Fitting a minibinder to the surface of RecX

This site posed a problem of mixed chemistry. Greasy side chains lay beside glycines, where a partner meets bare backbone, and charged groups bordered both. A binder had to cover the nonpolar surface without crowding the backbone or stranding a charge away from water. The target was the regulatory protein RecX from Dethiosulfovibrio.

The target sequence was: MDRHERYLQNLLGRGVYPRKELFVRLRRKGCEWSTAEALLNRYEELGLIDDRAYSILFVDGHPDWSIRRIRDELRSRGIPSDFIVEAIEEADIDEEERAIRLAEGWRSVGIESRKIEARLFRRGFPGDVVYRALGDDVQRRERPD

The starting binder, 71 residues long, was: DDVRRELLDILEALIDYDNDPNVRFLREKARKYDPRALAQFIQSLINRIEDPEVRREFREMVRAALRKLRR

Every structure and outcome here was computed, and none was checked by experiment.

At the start, the binder's third helix lay across the target's L48, A53, I56 and L57. The loop before it met the target's G13 and R14, and the fourth helix reached the acidic D60 and E90. A script chose the swaps, and each step was compared with the best design so far, which I will call the reference.

Step 1. F41M with R63Y was predicted to be severely damaging. The binder's F41, in the third helix, had rested on the target's L48, while R63, in the fourth, had formed a salt bridge with the target's D60. Methionine gave up a flat ring and tyrosine a positive charge, but the variant had no reliable placement to show which mattered.

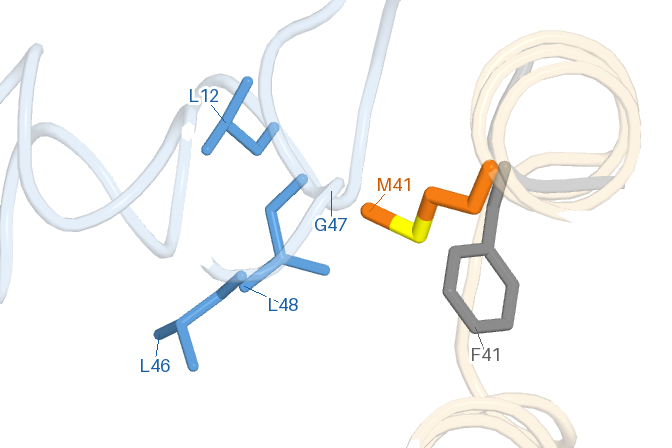
F41M is shown near the target's L46, G47 and L48, with the old side chain gray, the new one orange and target residues blue. Only one of the repeated predictions is pictured each time, with dashes for its possible hydrogen bonds; the description keeps to bonds found in a majority of the models.

Step 2. A37E and R48Y scored far below the reference. In the third helix, the binder's A37 had nestled against the target's G13 and G15, and R48 had hydrogen-bonded to the backbone of the target's E45. Glutamate may have been too large and polar for that spot, though the complex was too uncertain to tell.

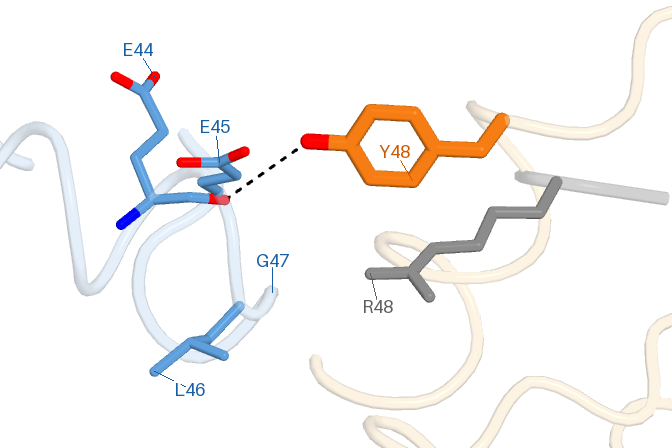
R48Y is shown beside the target's E44, E45, L46 and G47.

Step 3. K29M and N47I were predicted to improve binding. In the second helix, K29 had only grazed the target's Q9, and methionine grazed its L48 instead. In the third, isoleucine lay against the target's R52, as asparagine had, perhaps better suiting arginine's hydrocarbon stem. The gain came although the binder's Q40 and S44 lost hydrogen bonds to the target's L48 backbone and D50, respectively. Both swaps were carried into the new reference.

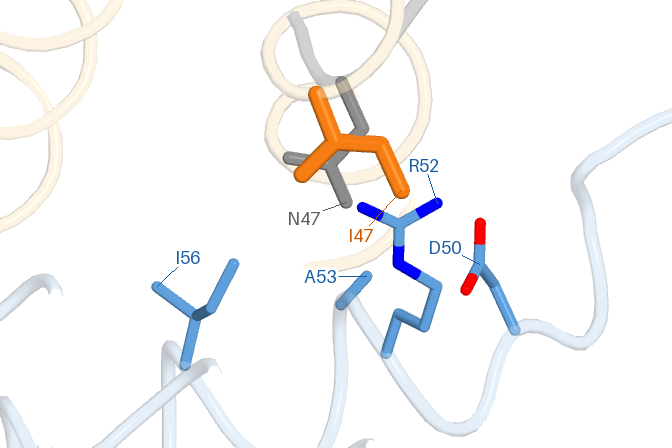
N47I is shown among the target's D50, R52, A53 and I56.

Step 4. With A37H and Q43M, the modelled interaction got much weaker. Histidine left the target's glycines for L12 and L48, hydrogen-bonding to the latter's backbone. Methionine, in the third helix, kept glutamine's contacts with the target's A53, I56 and L57, but the binder's A39 slipped off L57. A bulky residue at 37 may have disturbed the helix's seating, and the new hydrogen bond did not rescue it.

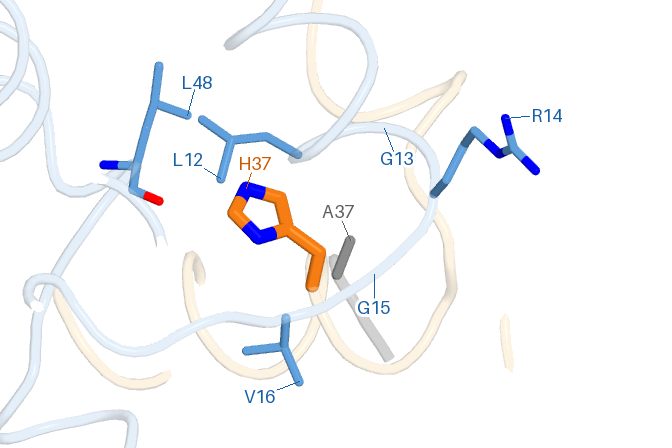
A37H is shown with the target's L12, G13, G15 and L48.

Step 5. Q43E together with R63S was predicted to impair binding heavily. Glutamate kept the target's L57 but lost A53 and I56, and serine no longer reached its D60. The binder's R55 also lost the salt bridge it made with the target's E90 in the reference. Adding negative charge over a greasy patch, while removing positive charge near an acid, plausibly hurt in both places.

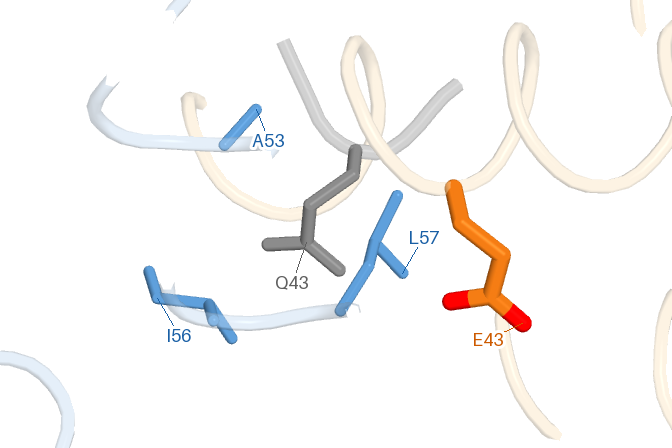
Q43E is shown against the target's A53, I56 and L57.

Step 6. Y33M and R59L were predicted to be very harmful. In the loop, methionine kept tyrosine's contact with the target's G13 but not with L48. In the fourth helix, R59 had touched the target's I56 and A91 and paired with D60, whereas leucine held nothing steadily. The binder shifted, bringing its N22 onto the target's L46 and its F25 onto Y43 and L46, while its A39 and Q40 left L57. Losing the arginine seemed the likelier cause.

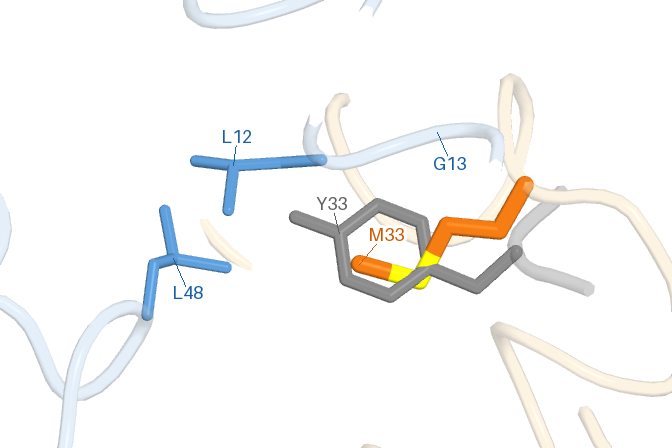
Y33M is shown near the target's L12, G13 and L48.

Step 7. M29F plus F41W scored well below the reference, a large drop. Phenylalanine at 29 found no lasting partner, and tryptophan at 41 still sat on the target's L48. The binder's S44 even regained its hydrogen bond to the target's D50. The contacts did not explain the loss.

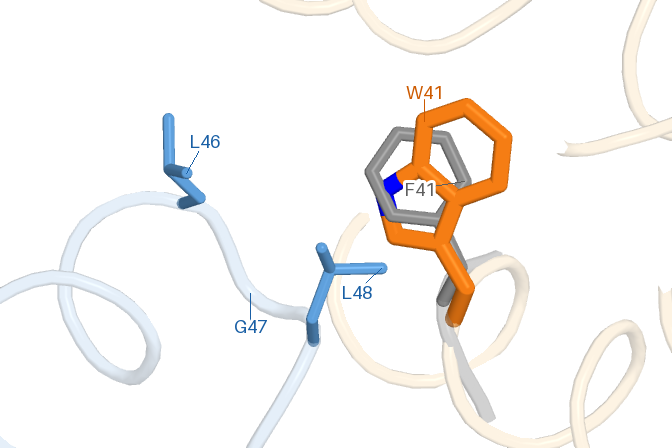
F41W is shown beside the target's L46, G47 and L48.

Step 8. Q40S and I47N were predicted to be tolerated, with essentially no change, so the reference stayed. At 40, in the third helix, serine kept the target's V16 but lost L57, and the restored asparagine still met the target's R52. The binder's S44 hydrogen-bonded to the target's D50, and its R63 recovered a salt bridge to D60. Polar gains may have offset lost packing, and neither glutamine nor isoleucine looked indispensable.

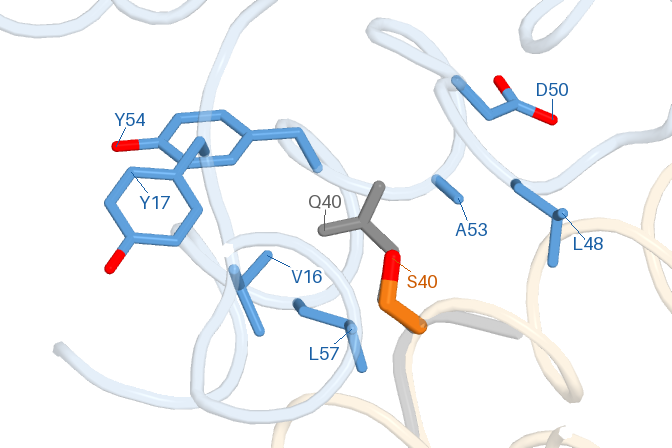
Q40S is shown among the target's V16, A53, Y54 and L57.

Step 9. D34Y with Q40W made the modelled interaction far weaker. In the loop, tyrosine preserved aspartate's backbone hydrogen bond to the target's G13 and its contact with R14. Tryptophan spread over the target's V16, L48, I49, D50, A53 and Y54 and bonded to the D50 backbone. Yet the binder's A39, W40 and Q43 were all off the target's L57, and R55 lost E90. The big ring may have won its contacts at its neighbours' expense.

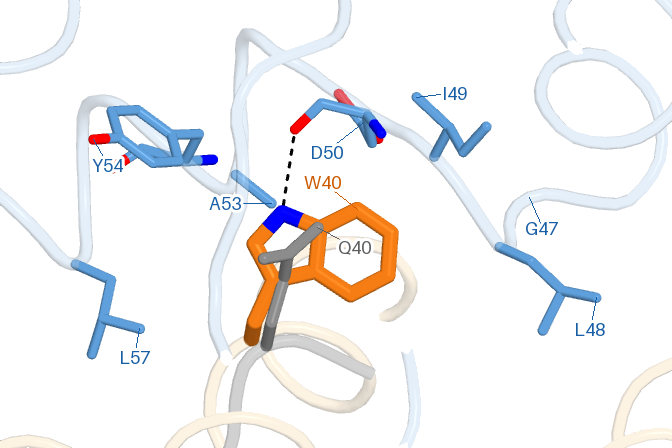
Q40W is shown with the target's L48, I49, D50, A53 and Y54.

Step 10. I47P and R55H were predicted to be highly damaging. Proline lost the target's R52, and histidine, in the fourth helix, lost the salt bridge to its E90. Proline tends to disrupt helices, and histidine is short and mostly uncharged, so either could have been responsible. New salt bridges from the binder's R59 to the target's E90 and from R63 to D60 did not compensate.

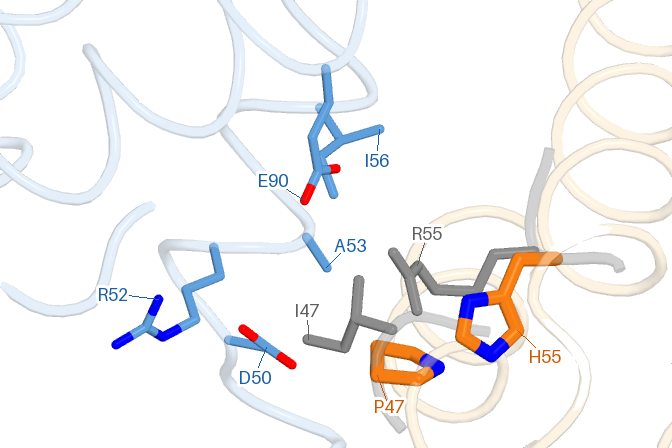
I47P and R55H are shown with the target's R52, I56 and E90.

Step 11. D34N and R55M were predicted to impair binding sharply. Asparagine kept the loop's contacts and added a hydrogen bond to the backbone of the target's R14, but methionine made no stable contact in place of the salt bridge to E90. The binder's A37 and A39 also left the target's G15 and L57, respectively. I suspected the lost charge at 55, although removing an acid beside the target's R14 could also have cost something.

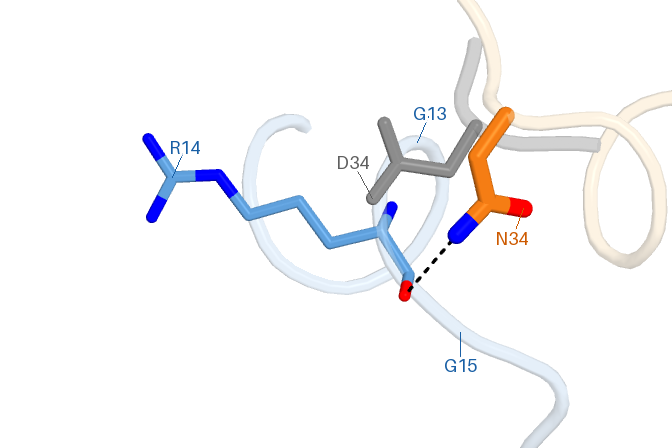
D34N is shown alongside the target's G13, R14 and G15.

Step 12. A37D with Q40F scored far below the reference. Alanine had fitted against the target's glycines and glutamine against its V16 and L57, but this variant could not be placed with confidence. Both swaps added bulk on one helical face, and aspartate added a charge, so crowding or poor hydration were possible causes.

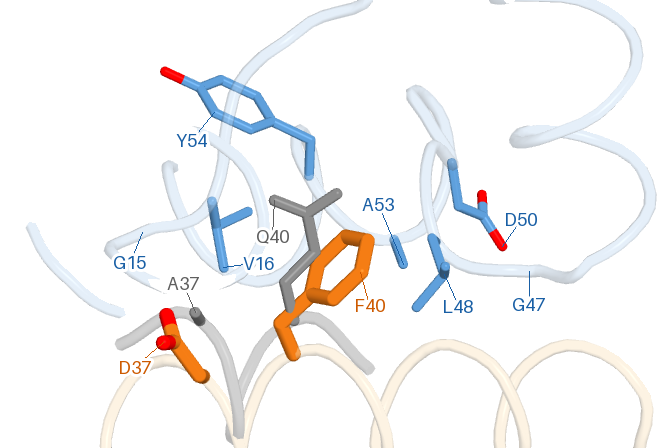
Q40F and A37D are shown near the target's G15, V16, A53 and Y54.

Step 13. Y33M and Q40L were predicted to be advantageous. Leucine left the target's V16, kept L57 and gained A53 and Y54, a sensible setting for a medium-sized nonpolar side chain. Methionine again touched only the target's G13. As in step 6, the binder's N22 met the target's L46 and its F25 met Y43, now along with Q9, so trimming the tyrosine may have let that region approach. Neither swap was tested alone, and both entered the new reference.

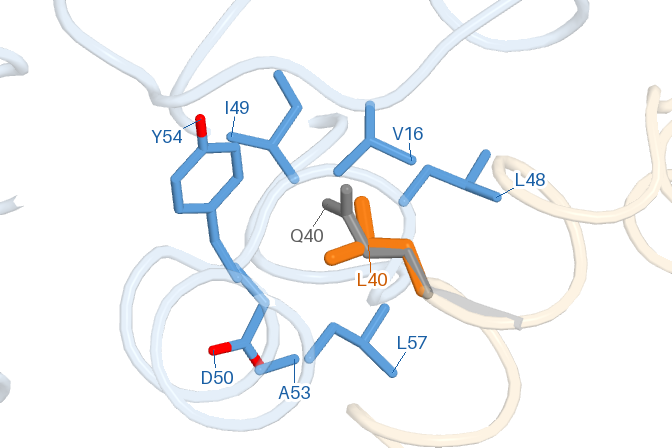
Q40L is shown among the target's V16, A53, Y54 and L57.

Step 14. Under L40R and R63Y, the modelled interaction weakened greatly. Arginine at 40 abandoned the target's A53, Y54 and L57 for V16, and tyrosine lost hold of its D60. The binder's D34 and A37 also came away from the target's R14 and G13, respectively. A long, charged side chain probably suited the nonpolar patch poorly, though R63Y had also accompanied the loss in step 1.

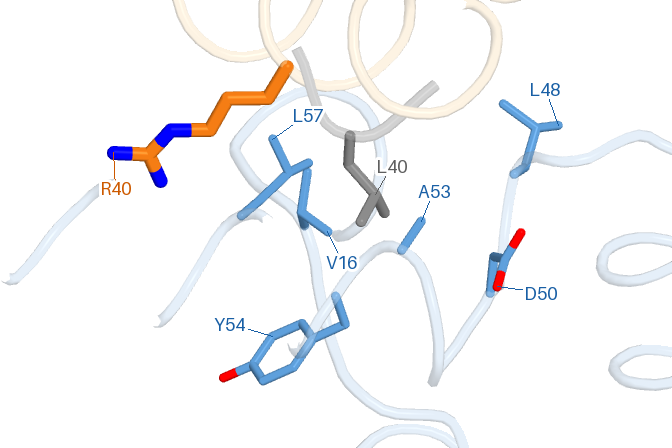
L40R is shown with the target's V16, A53, Y54 and L57.

Step 15. N22L and R63H were predicted to be strongly harmful. At loop position 22, leucine touched the target's L46 just as asparagine had. Histidine stayed on the target's D60 and added a backbone hydrogen bond. However, the binder's F25 lost the target's Q9, Y43 and L46. That lost packing, or the reduced positive charge near D60, may have outweighed the new bond.

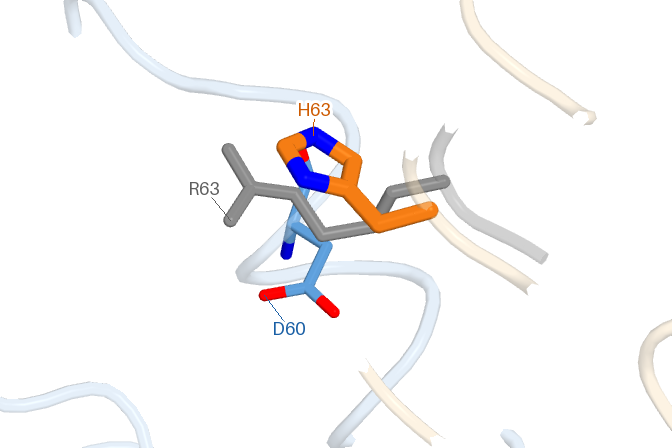
R63H is shown next to the target's D60.

Step 16. M33W with I47W scored far below the reference. Tryptophan at 33 added the target's L48 to G13, while tryptophan at 47 kept its R52 and I56 but traded A53 for E86. The binder's F25 again lost the target's Q9, Y43 and L46, consistent with a large ring at 33 holding the second helix away.

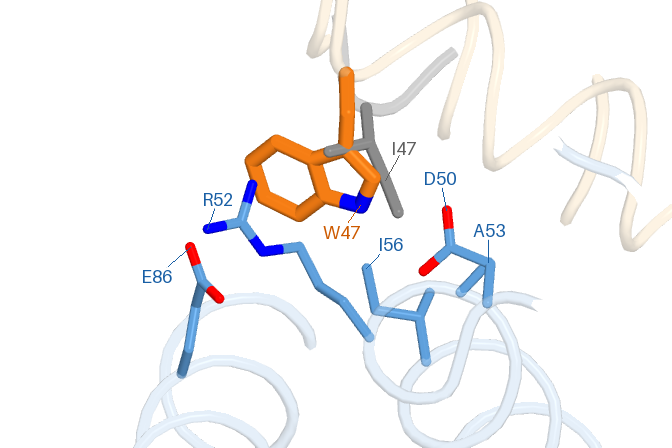
I47W is shown among the target's R52, A53, I56 and E86.

The best design was therefore the one from step 13, carrying K29M, Y33M, Q40L and N47I. It scored far above the start, with a confidently modelled interface.

Its sequence was: DDVRRELLDILEALIDYDNDPNVRFLREMARKMDPRALALFIQSLIIRIEDPEVRREFREMVRAALRKLRR

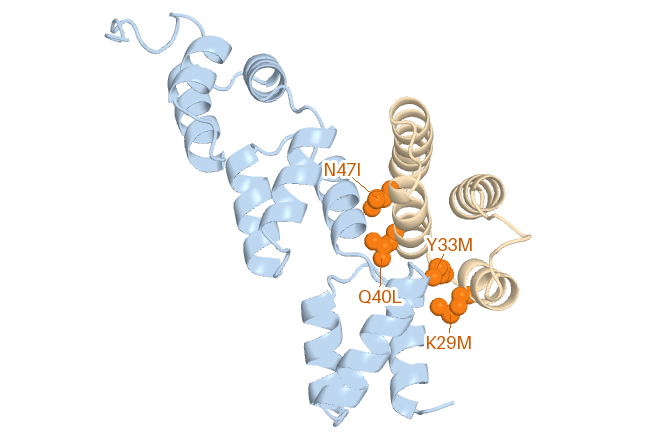
The final complex is shown with the target pale blue, the binder pale orange and the side chains that differ from the start as orange spheres.

So what did this target want? Since swaps came in pairs, each preference was an inference. The predictions favored a closely seated third helix, with small alanines at binder positions 37 and 39 against the target's glycines and L57, and phenylalanine at 41 on L48. They favored leucine at 40, uncharged glutamine at 43 and, less firmly, isoleucine at 47 over the target's surface from R52 to L57.

At one edge, they favored methionines at binder positions 29 and 33, with F25 on the target's Q9, Y43 and L46, and D34 pairing backbones with its G13. At the other, they favored arginines at 55, 59 and 63 facing the target's acidic D60 and E90.

The predictions argued against removing those arginines, enlarging 37, adding charge at 40 or 43, and putting proline at 47 or tryptophan at 33, 40, 41 or 47. An extra contact was no guarantee of better predicted binding, especially when neighbouring residues lost theirs.